Client: Which surface of the target, superoxide dismutase [Fe], does this nanobody cover?
Target sequence: MSFQLPQLPYAYNALEPHISKETLEFHHDKHHATYVNKLNGLVKGTEQEHKTLEELIKQKPTQAIYNNAAQAWNHAFYWKCMCGCGVKPSEQLIAKLTAAFGGLEEFKKKFTEKAVGHFGSGWCWLVEHDGKLEIIDTHDAVNPMTNGMKPLLTCDVWEHAYYIDTRNNRAAYLEHWWNVVNWKFVEEQL
Starting nanobody: QVQLQESGGGLVQAGGSLRLSCAASGSVYRIYDADWDRQAPGKQRELVATIVSNGEKVYADSVKGRFTISRDNAKNTVYLQMNSLKPEDTAVYYCNADIRRGPDSGFLYWGQGTQVTVSS

Structure prediction before any mutation:
């Protein structure tokens, strides 16, 4: 059995003008694909070959397996967190974000500050932990499920996510990214 | 811009040795995780060896005890020492690596490949 690179949930140009077709071609077809291929090579012929990505992340059999399983999972989740569909958050989602963070715009501000301020490559997350919504960042491949947190939304802040479009300007990338967040998917994760 | 270039391939008799190099050029701060893969004609690409940023090394079963991966960040180079070569090791060998252009950057880079041919 082997892990598969999932298809993007939309056309390669569906997130323009916010995230370019070229960025998605490299990000999905090269970066995400490489993590999947590395994972398959690492688990081939071992008992790990028959486990799910979530099991590999939670069990962390080796650092090499963890890094590639987590990045495979993180990227698959990241694609679902976006759409070119223009959906808005529901009143129910806004109420939850308001209770936790002070409002939709205050949530976006806090999330953006965490994502832009993350030192180095990593991810910024909205998670549920012990019934509470939290904004966290993780370094490199680290995935919050390792610590019992439930991912609701993620933004990739590795340079490969934005360098083609905005170069070193992570803040500009975040401004664009908010326009393509799939709020329906976020609500479905609640 | 960072580029990876493999070298050291060639023709060798069974039982012989080769050392492959994967040199990173351009604005290189550090090489983190790196892999060697290979692809024989008509076969799928397969992982040969990996080295993690923390120094952990992993090898495919078919090469354990014969191949050694290493990384020298002073020379911005990843190596694959291949000993006790067999005709089944004939393939194009590719490197790829997570190369950091600064403390806060992260990209994967891929080389173009180098041919290894092991004659019986």

Consultant: It covers a patch built from helices and the loops between them. One helix offers Lys30, His31, Thr34, Tyr35 and Lys38, with Gly41 and Leu42 at its end. Beside it lies a stretch from Thr62 to Asn67. On the other side are the loop Phe119, Gly120 and Ser121, the acidic Asp140, and a helix carrying Glu159, His160 and Tyr163. The patch therefore mixes greasy, basic and acidic ground.

In the starting nanobody, CDR1 and CDR2 sit over Lys38, Leu42 and the Gln63 to Asn67 stretch. CDR3 reaches across the rest: Arg100 pairs with Asp140, Arg101 with Glu159, and Phe107 and Leu108 press into the helices. Numbers simply count along each chain, so they are not a standard antibody scheme. The structures are models, and any change in binding described here is predicted, not measured.

Client: Start with Gly106 in CDR3. Is the p.Gly106His variant a poorer binder of the target than the best design so far, which is the starting nanobody?

Consultant: Yes, a much poorer binder, by prediction. Gly106 uses its backbone to hydrogen-bond target Ser121. With histidine there, the model cannot settle on a dependable placement for the residue. A likely reason is size: glycine has no side chain, and histidine brings a bulky one into a close contact. The starting nanobody stays the best design so far.

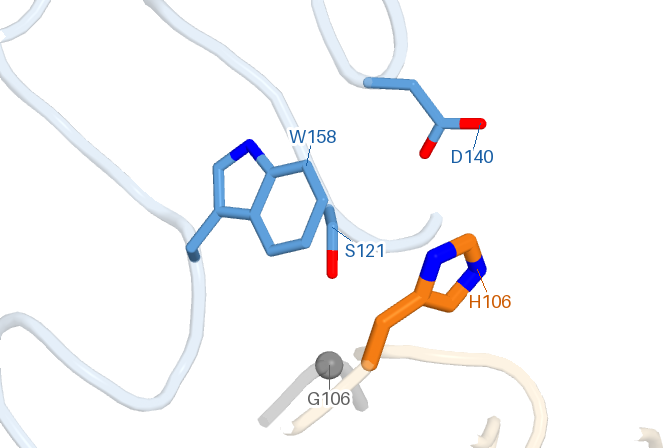
Close-up of p.Gly106His, with the old residue in gray, the new side chain in orange and target residues Ser121, Asp140 and Trp158 in blue. Here and below, any dashes link polar atoms that lie close in one sampled model; some don't hold up in repeat predictions, and the text doesn't count them.

Client: Next, Leu108, also in CDR3. If the p.Leu108Asp variant were made, would it lose grip on the target?

Consultant: Yes, its grip is predicted to loosen, by a plain margin. Leu108 nestles against His31, Thr34 and Tyr35 of the target. Aspartate keeps only His31, which it touches and hydrogen-bonds. The inference is that a small charged group is a poor substitute for a greasy side chain here. The mutation is not kept.

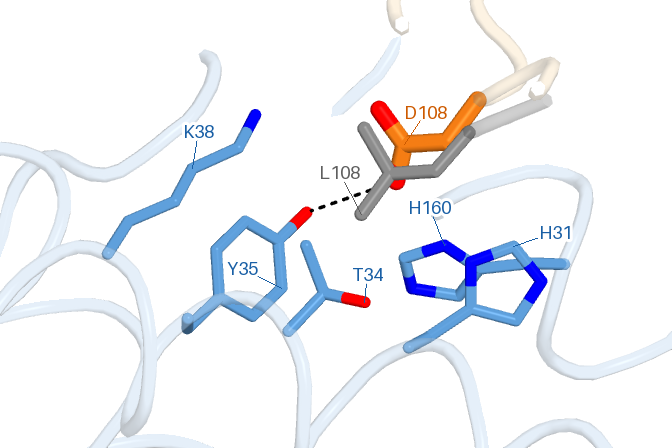
Close-up of p.Leu108Asp, with target residues His31, Thr34, Tyr35, Lys38 and His160.

Client: Back to Gly106, thinking about p.Gly106Asp for the binder. Worth it?

Consultant: Probably not; binding is predicted to fall sharply. The starting point is the same backbone hydrogen bond to the target's Ser121, and aspartate, like histidine, gets no trustworthy placement in the model. Aspartate is smaller than histidine and carries a negative charge, yet it still adds a side chain where glycine has none, so bulk remains the simplest inference. The starting nanobody remains the reference.

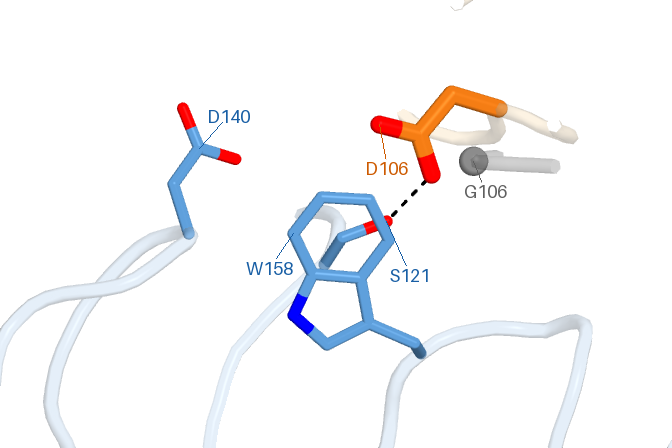
Close-up of p.Gly106Asp, with target residues Ser121, Asp140 and Trp158.

Client: Gly102 sits in CDR3 too, just after the two arginines. Might the p.Gly102Arg variant be expected to bind the target more poorly?

Consultant: No; it should bind better, by a plain predicted margin. The contacts do not say why: Gly102 has no lasting contact with the target, and neither does the arginine in this model. The added positive charge might favor the acidic part of the surface, but that is only a guess. p.Gly102Arg is carried forward into the best design so far.

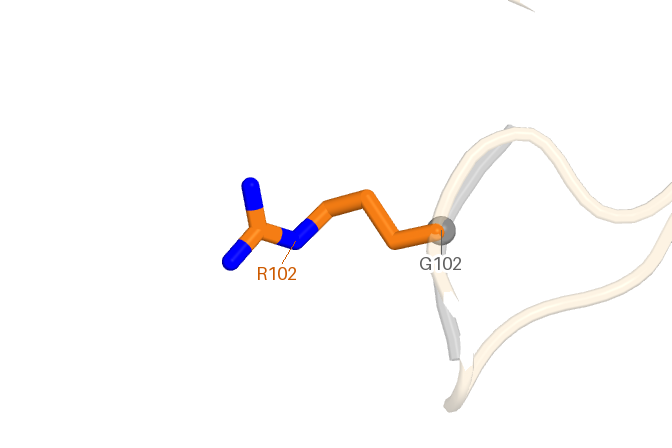
Close-up of p.Gly102Arg, where no target residue is near enough to be drawn.

Client: With Arg102 in place, return to Leu108. Is the p.Leu108Arg variant a poorer binder of the target than the best design so far?

Consultant: Yes, a far poorer binder is predicted. Leucine's contacts with His31, Thr34 and Tyr35 give way to an arginine whose position the model leaves unsettled. A long, positively charged side chain probably suits this spot badly, since it replaces a greasy group and the basic Lys30 and Lys38 belong to the same target helix. Leucine stays.

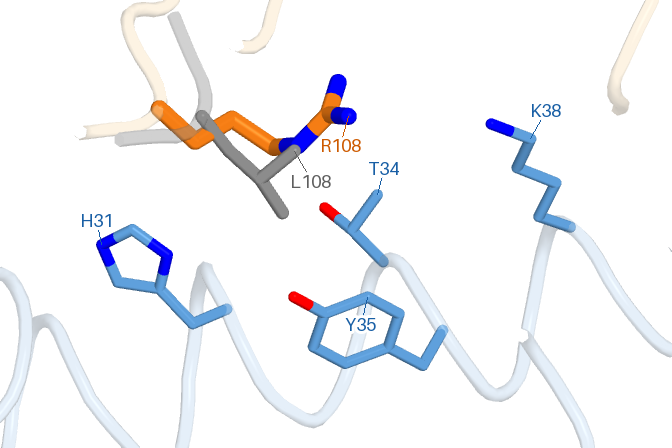
Close-up of p.Leu108Arg, with target residues His31, Thr34, Tyr35 and Lys38.

Client: And its neighbor Phe107? If the p.Phe107Leu variant were made, would it lose grip on the target?

Consultant: Yes, a plain loosening is predicted. Phe107 lies against Glu159, His160 and Tyr163 on the target. Leucine still meets the first two but no longer Tyr163. Elsewhere, the binder's Asp33 loses its hydrogen bond to Asn67. Leucine is smaller and lacks the aromatic ring, which may be why it fills this site less well. Phenylalanine is retained.

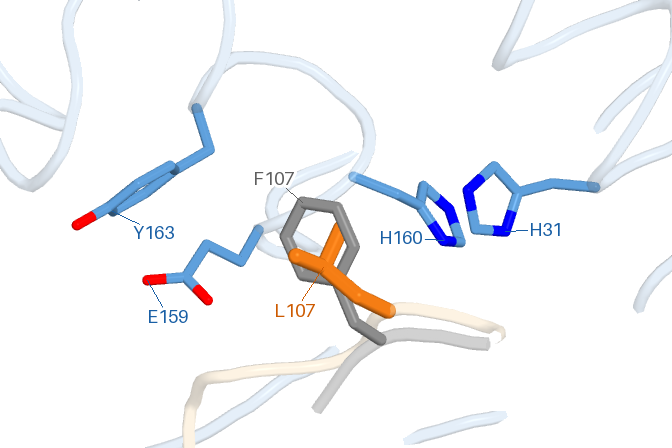
Close-up of p.Phe107Leu, with target residues His31, Glu159, His160 and Tyr163.

Client: Moving to CDR1, thinking about p.Asp33Tyr for the binder. Worth it?

Consultant: Probably not; a plain drop in binding is predicted. Asp33 hydrogen-bonds target Asn67, while tyrosine rests on Lys38 instead. Other contacts shift as well: Glu56 loses its hydrogen bonds to the backbone of Gln63 and Ala64, and Phe107 leaves Tyr163, although Asp104 gains contacts with Ser121 and His139. One inference is that an acid suits this spot near a lysine better than a neutral ring does. Asp33 stays.

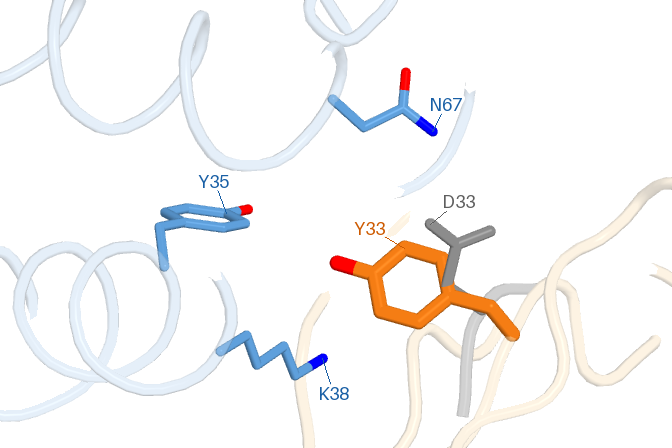
Close-up of p.Asp33Tyr, with target residues Tyr35, Lys38 and Asn67.

Client: Would something smaller do at that position? Might the p.Asp33Thr variant be expected to bind the target more poorly?

Consultant: Yes, much poorer binding is expected. Threonine gives up the hydrogen bond to Asn67 and only grazes Lys38, and Glu56 loses its bond to the backbone of Ala64. Threonine is polar but uncharged, so this fits the same tentative reading: the negative charge matters here. Asp33 is kept again.

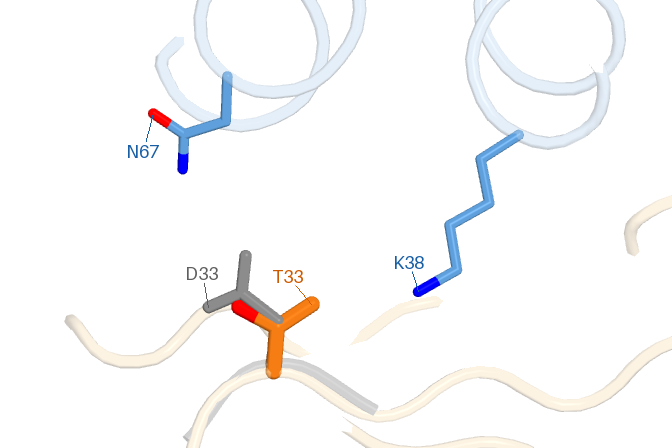
Close-up of p.Asp33Thr, with target residues Lys38 and Asn67.

Client: Arg100 in CDR3 pairs with an acid on the target. Is the p.Arg100Trp variant a poorer binder than the best design so far?

Consultant: Yes, far poorer, by prediction. Arg100 forms a salt bridge with Asp140. Tryptophan has no charge with which to replace it, and the model finds no reliable position for the new side chain. Loss of that charge pairing is the likely reason. The arginine remains.

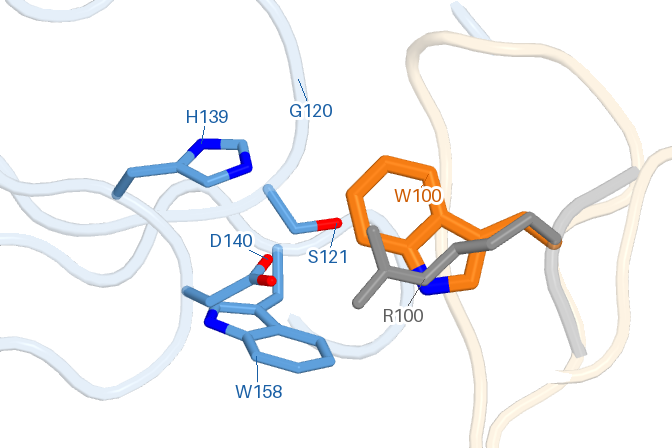
Close-up of p.Arg100Trp, the variant laid onto the earlier design's pose, with target residues Gly120, Ser121, His139, Asp140 and Trp158.

Client: Leu108 once more, this time with another greasy residue. If the p.Leu108Val variant were made, would it lose grip on the target?

Consultant: Yes, its grip is predicted to loosen greatly. Valine only skims His31 and Tyr35 and misses Thr34. A new hydrogen bond from the binder's Ser105 to Glu159 does not make up for it in the prediction. Valine is greasy but shorter than leucine, so reach probably counts as well as greasiness. Leucine stays in place.

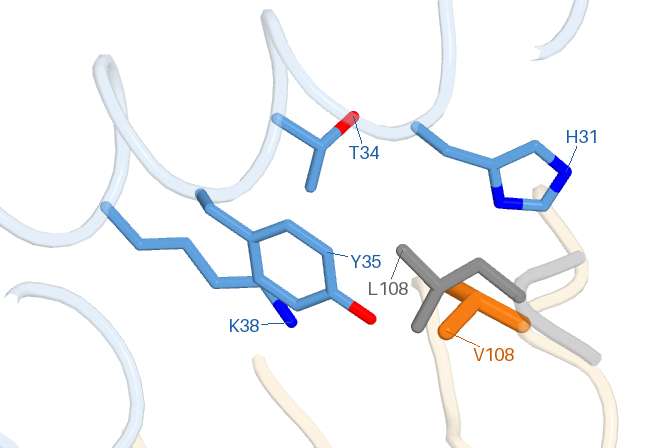
Close-up of p.Leu108Val, with target residues His31, Thr34, Tyr35 and Lys38.

Client: Glutamine is longer than valine. Thinking about p.Leu108Gln for the binder. Worth it?

Consultant: Probably not; binding is predicted to fall, by a plain margin. Glutamine keeps contact with Thr34 but loses His31 and Tyr35. It has the length but is polar, which may be the trouble on this greasy footing. The contacts do not explain why valine is predicted to fare worse still. Leu108 is unchanged.

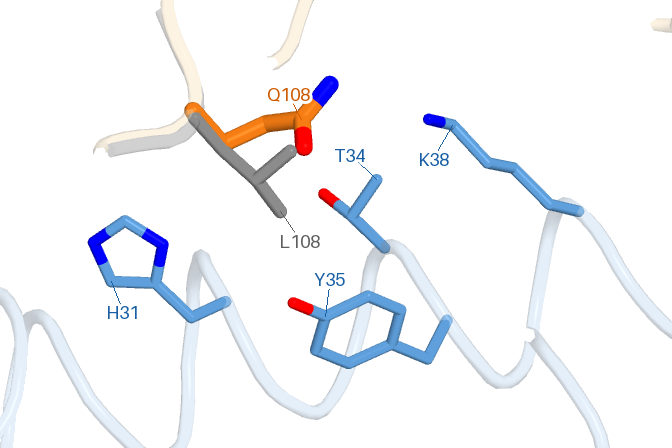
Close-up of p.Leu108Gln, with target residues His31, Thr34, Tyr35 and Lys38.

Client: Ser105 lies further along CDR3, near the target's Gly120 loop. Might the p.Ser105Tyr variant be expected to bind the target more poorly?

Consultant: No; it should bind much better, by prediction. Serine only brushes Ser121 and Glu159, whereas tyrosine settles against Gly120 and Glu159. Next door, Asp104 gains a backbone-to-backbone hydrogen bond with Ser121 and a contact with His139, though Phe107 loses Tyr163. The larger aromatic side chain probably covers surface that serine leaves open. p.Ser105Tyr joins p.Gly102Arg in the best design so far.

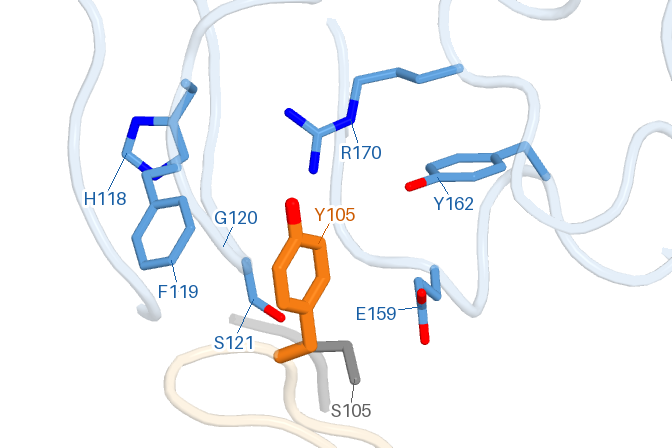
Close-up of p.Ser105Tyr, with target residues His118, Phe119, Gly120, Ser121, Glu159, Tyr162 and Arg170.

Client: Now Asn96, at the start of CDR3. Is the p.Asn96Ala variant a poorer binder of the target than the best design so far?

Consultant: No, an equivalent binder is predicted. Asn96 hydrogen-bonds Lys38, and alanine makes no lasting contact with the target. That bond therefore seems to add little to the predicted binding. With no gain to bank, asparagine is kept.

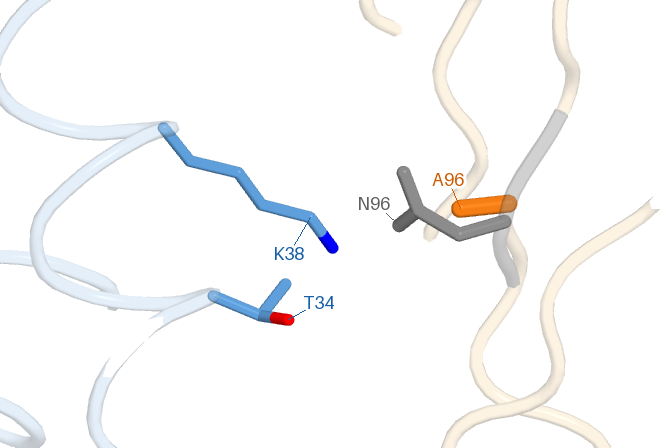
Close-up of p.Asn96Ala, with target residues Thr34 and Lys38.

Client: Asp104 sits beside the new Tyr105. If the p.Asp104Arg variant were made, would it lose grip on the target?

Consultant: No, its grip is predicted to tighten, by a plain margin. Asp104 already touches Phe119 and His139 and shares a backbone-to-backbone hydrogen bond with Ser121. Arginine keeps all of that and adds hydrogen bonds to His139 and to the backbone of Phe119. Tyr105 also gains Phe119, while Asp33 loses its bond to Asn67. A longer side chain with more hydrogen-bonding capacity plausibly helps, as may removing a negative charge from the neighborhood of Glu159. p.Asp104Arg is carried forward.

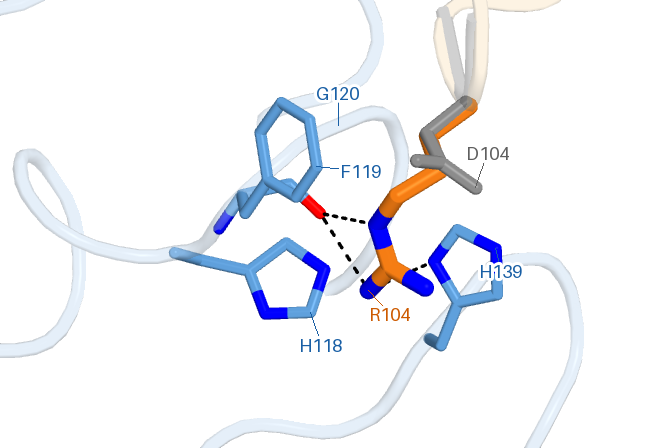
Close-up of p.Asp104Arg, with target residues His118, Phe119, Gly120 and His139.

Client: And Tyr105 itself, thinking about p.Tyr105Pro for the binder. Worth it?

Consultant: Probably not; binding is predicted to fall steeply. Tyr105 lies against Phe119, Gly120 and Glu159, and proline gets no dependable placement in the model. Proline is smaller and has no aromatic ring, so the likely loss is the broad contact tyrosine provides. Tyr105 stays.

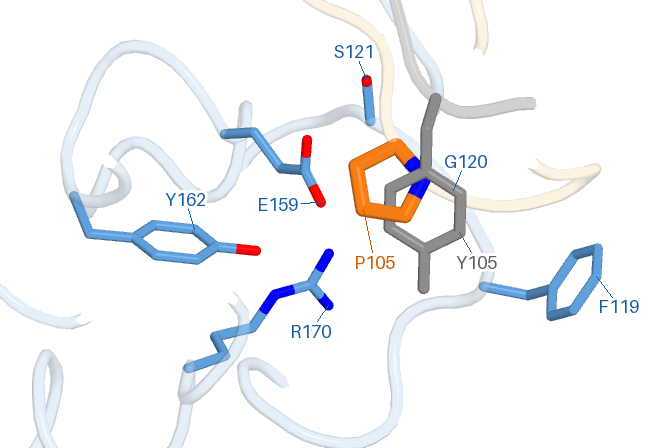
Close-up of p.Tyr105Pro, with target residues Phe119, Gly120, Ser121, Glu159, Tyr162 and Arg170.

Client: Which design comes out best overall?

Consultant: The one carrying p.Gly102Arg + p.Asp104Arg + p.Ser105Tyr, predicted to bind far better than the starting nanobody. In its model, Arg102 now forms a salt bridge with Glu159, alongside the one from Arg101.
Final nanobody: QVQLQESGGGLVQAGGSLRLSCAASGSVYRIYDADWDRQAPGKQRELVATIVSNGEKVYADSVKGRFTISRDNAKNTVYLQMNSLKPEDTAVYYCNADIRRRPRYGFLYWGQGTQVTVSS

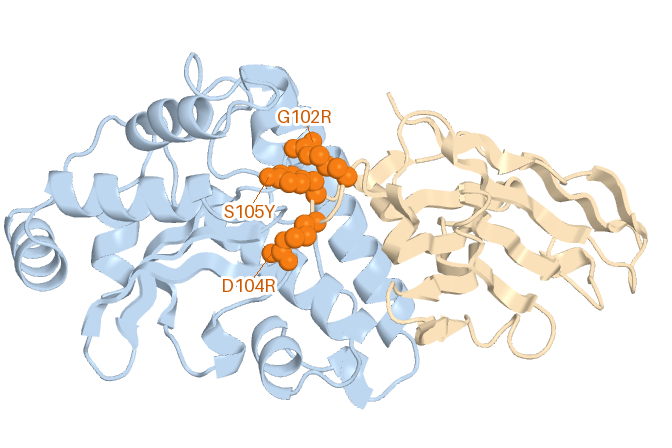
The whole final complex, target in pale blue and binder in pale orange, with the side chains that differ from the start shown as orange spheres.

Client: So what does this target want from a binder?

Consultant: The predictions favor a CDR3 that does most of the work. Against the Phe119 to Ser121 loop, they favor a large aromatic at 105, where tyrosine is preferred to both serine and proline, and a bare glycine at 106, where both side chains tried are costly. Around the acidic residues Asp140 and Glu159, they favor arginine at 100, 102 and 104, though the benefit at 102 appears before any contact explains it.

On the helix with His31, Thr34 and Tyr35, position 108 wants leucine: greasy and long enough. Charged, polar and shortened replacements are all predicted to weaken binding. Phenylalanine at 107 is preferred to leucine, the only alternative tried.

In CDR1, aspartate at 33 is favored over tyrosine and threonine, but its bond to Asn67 cannot be the whole story, because the final design does without it. Asn96 looks free to change, at least to alanine. What to avoid, then, is bulk at 106, loss of the positive charge at 100, and anything but a well-fitting greasy side chain at 108.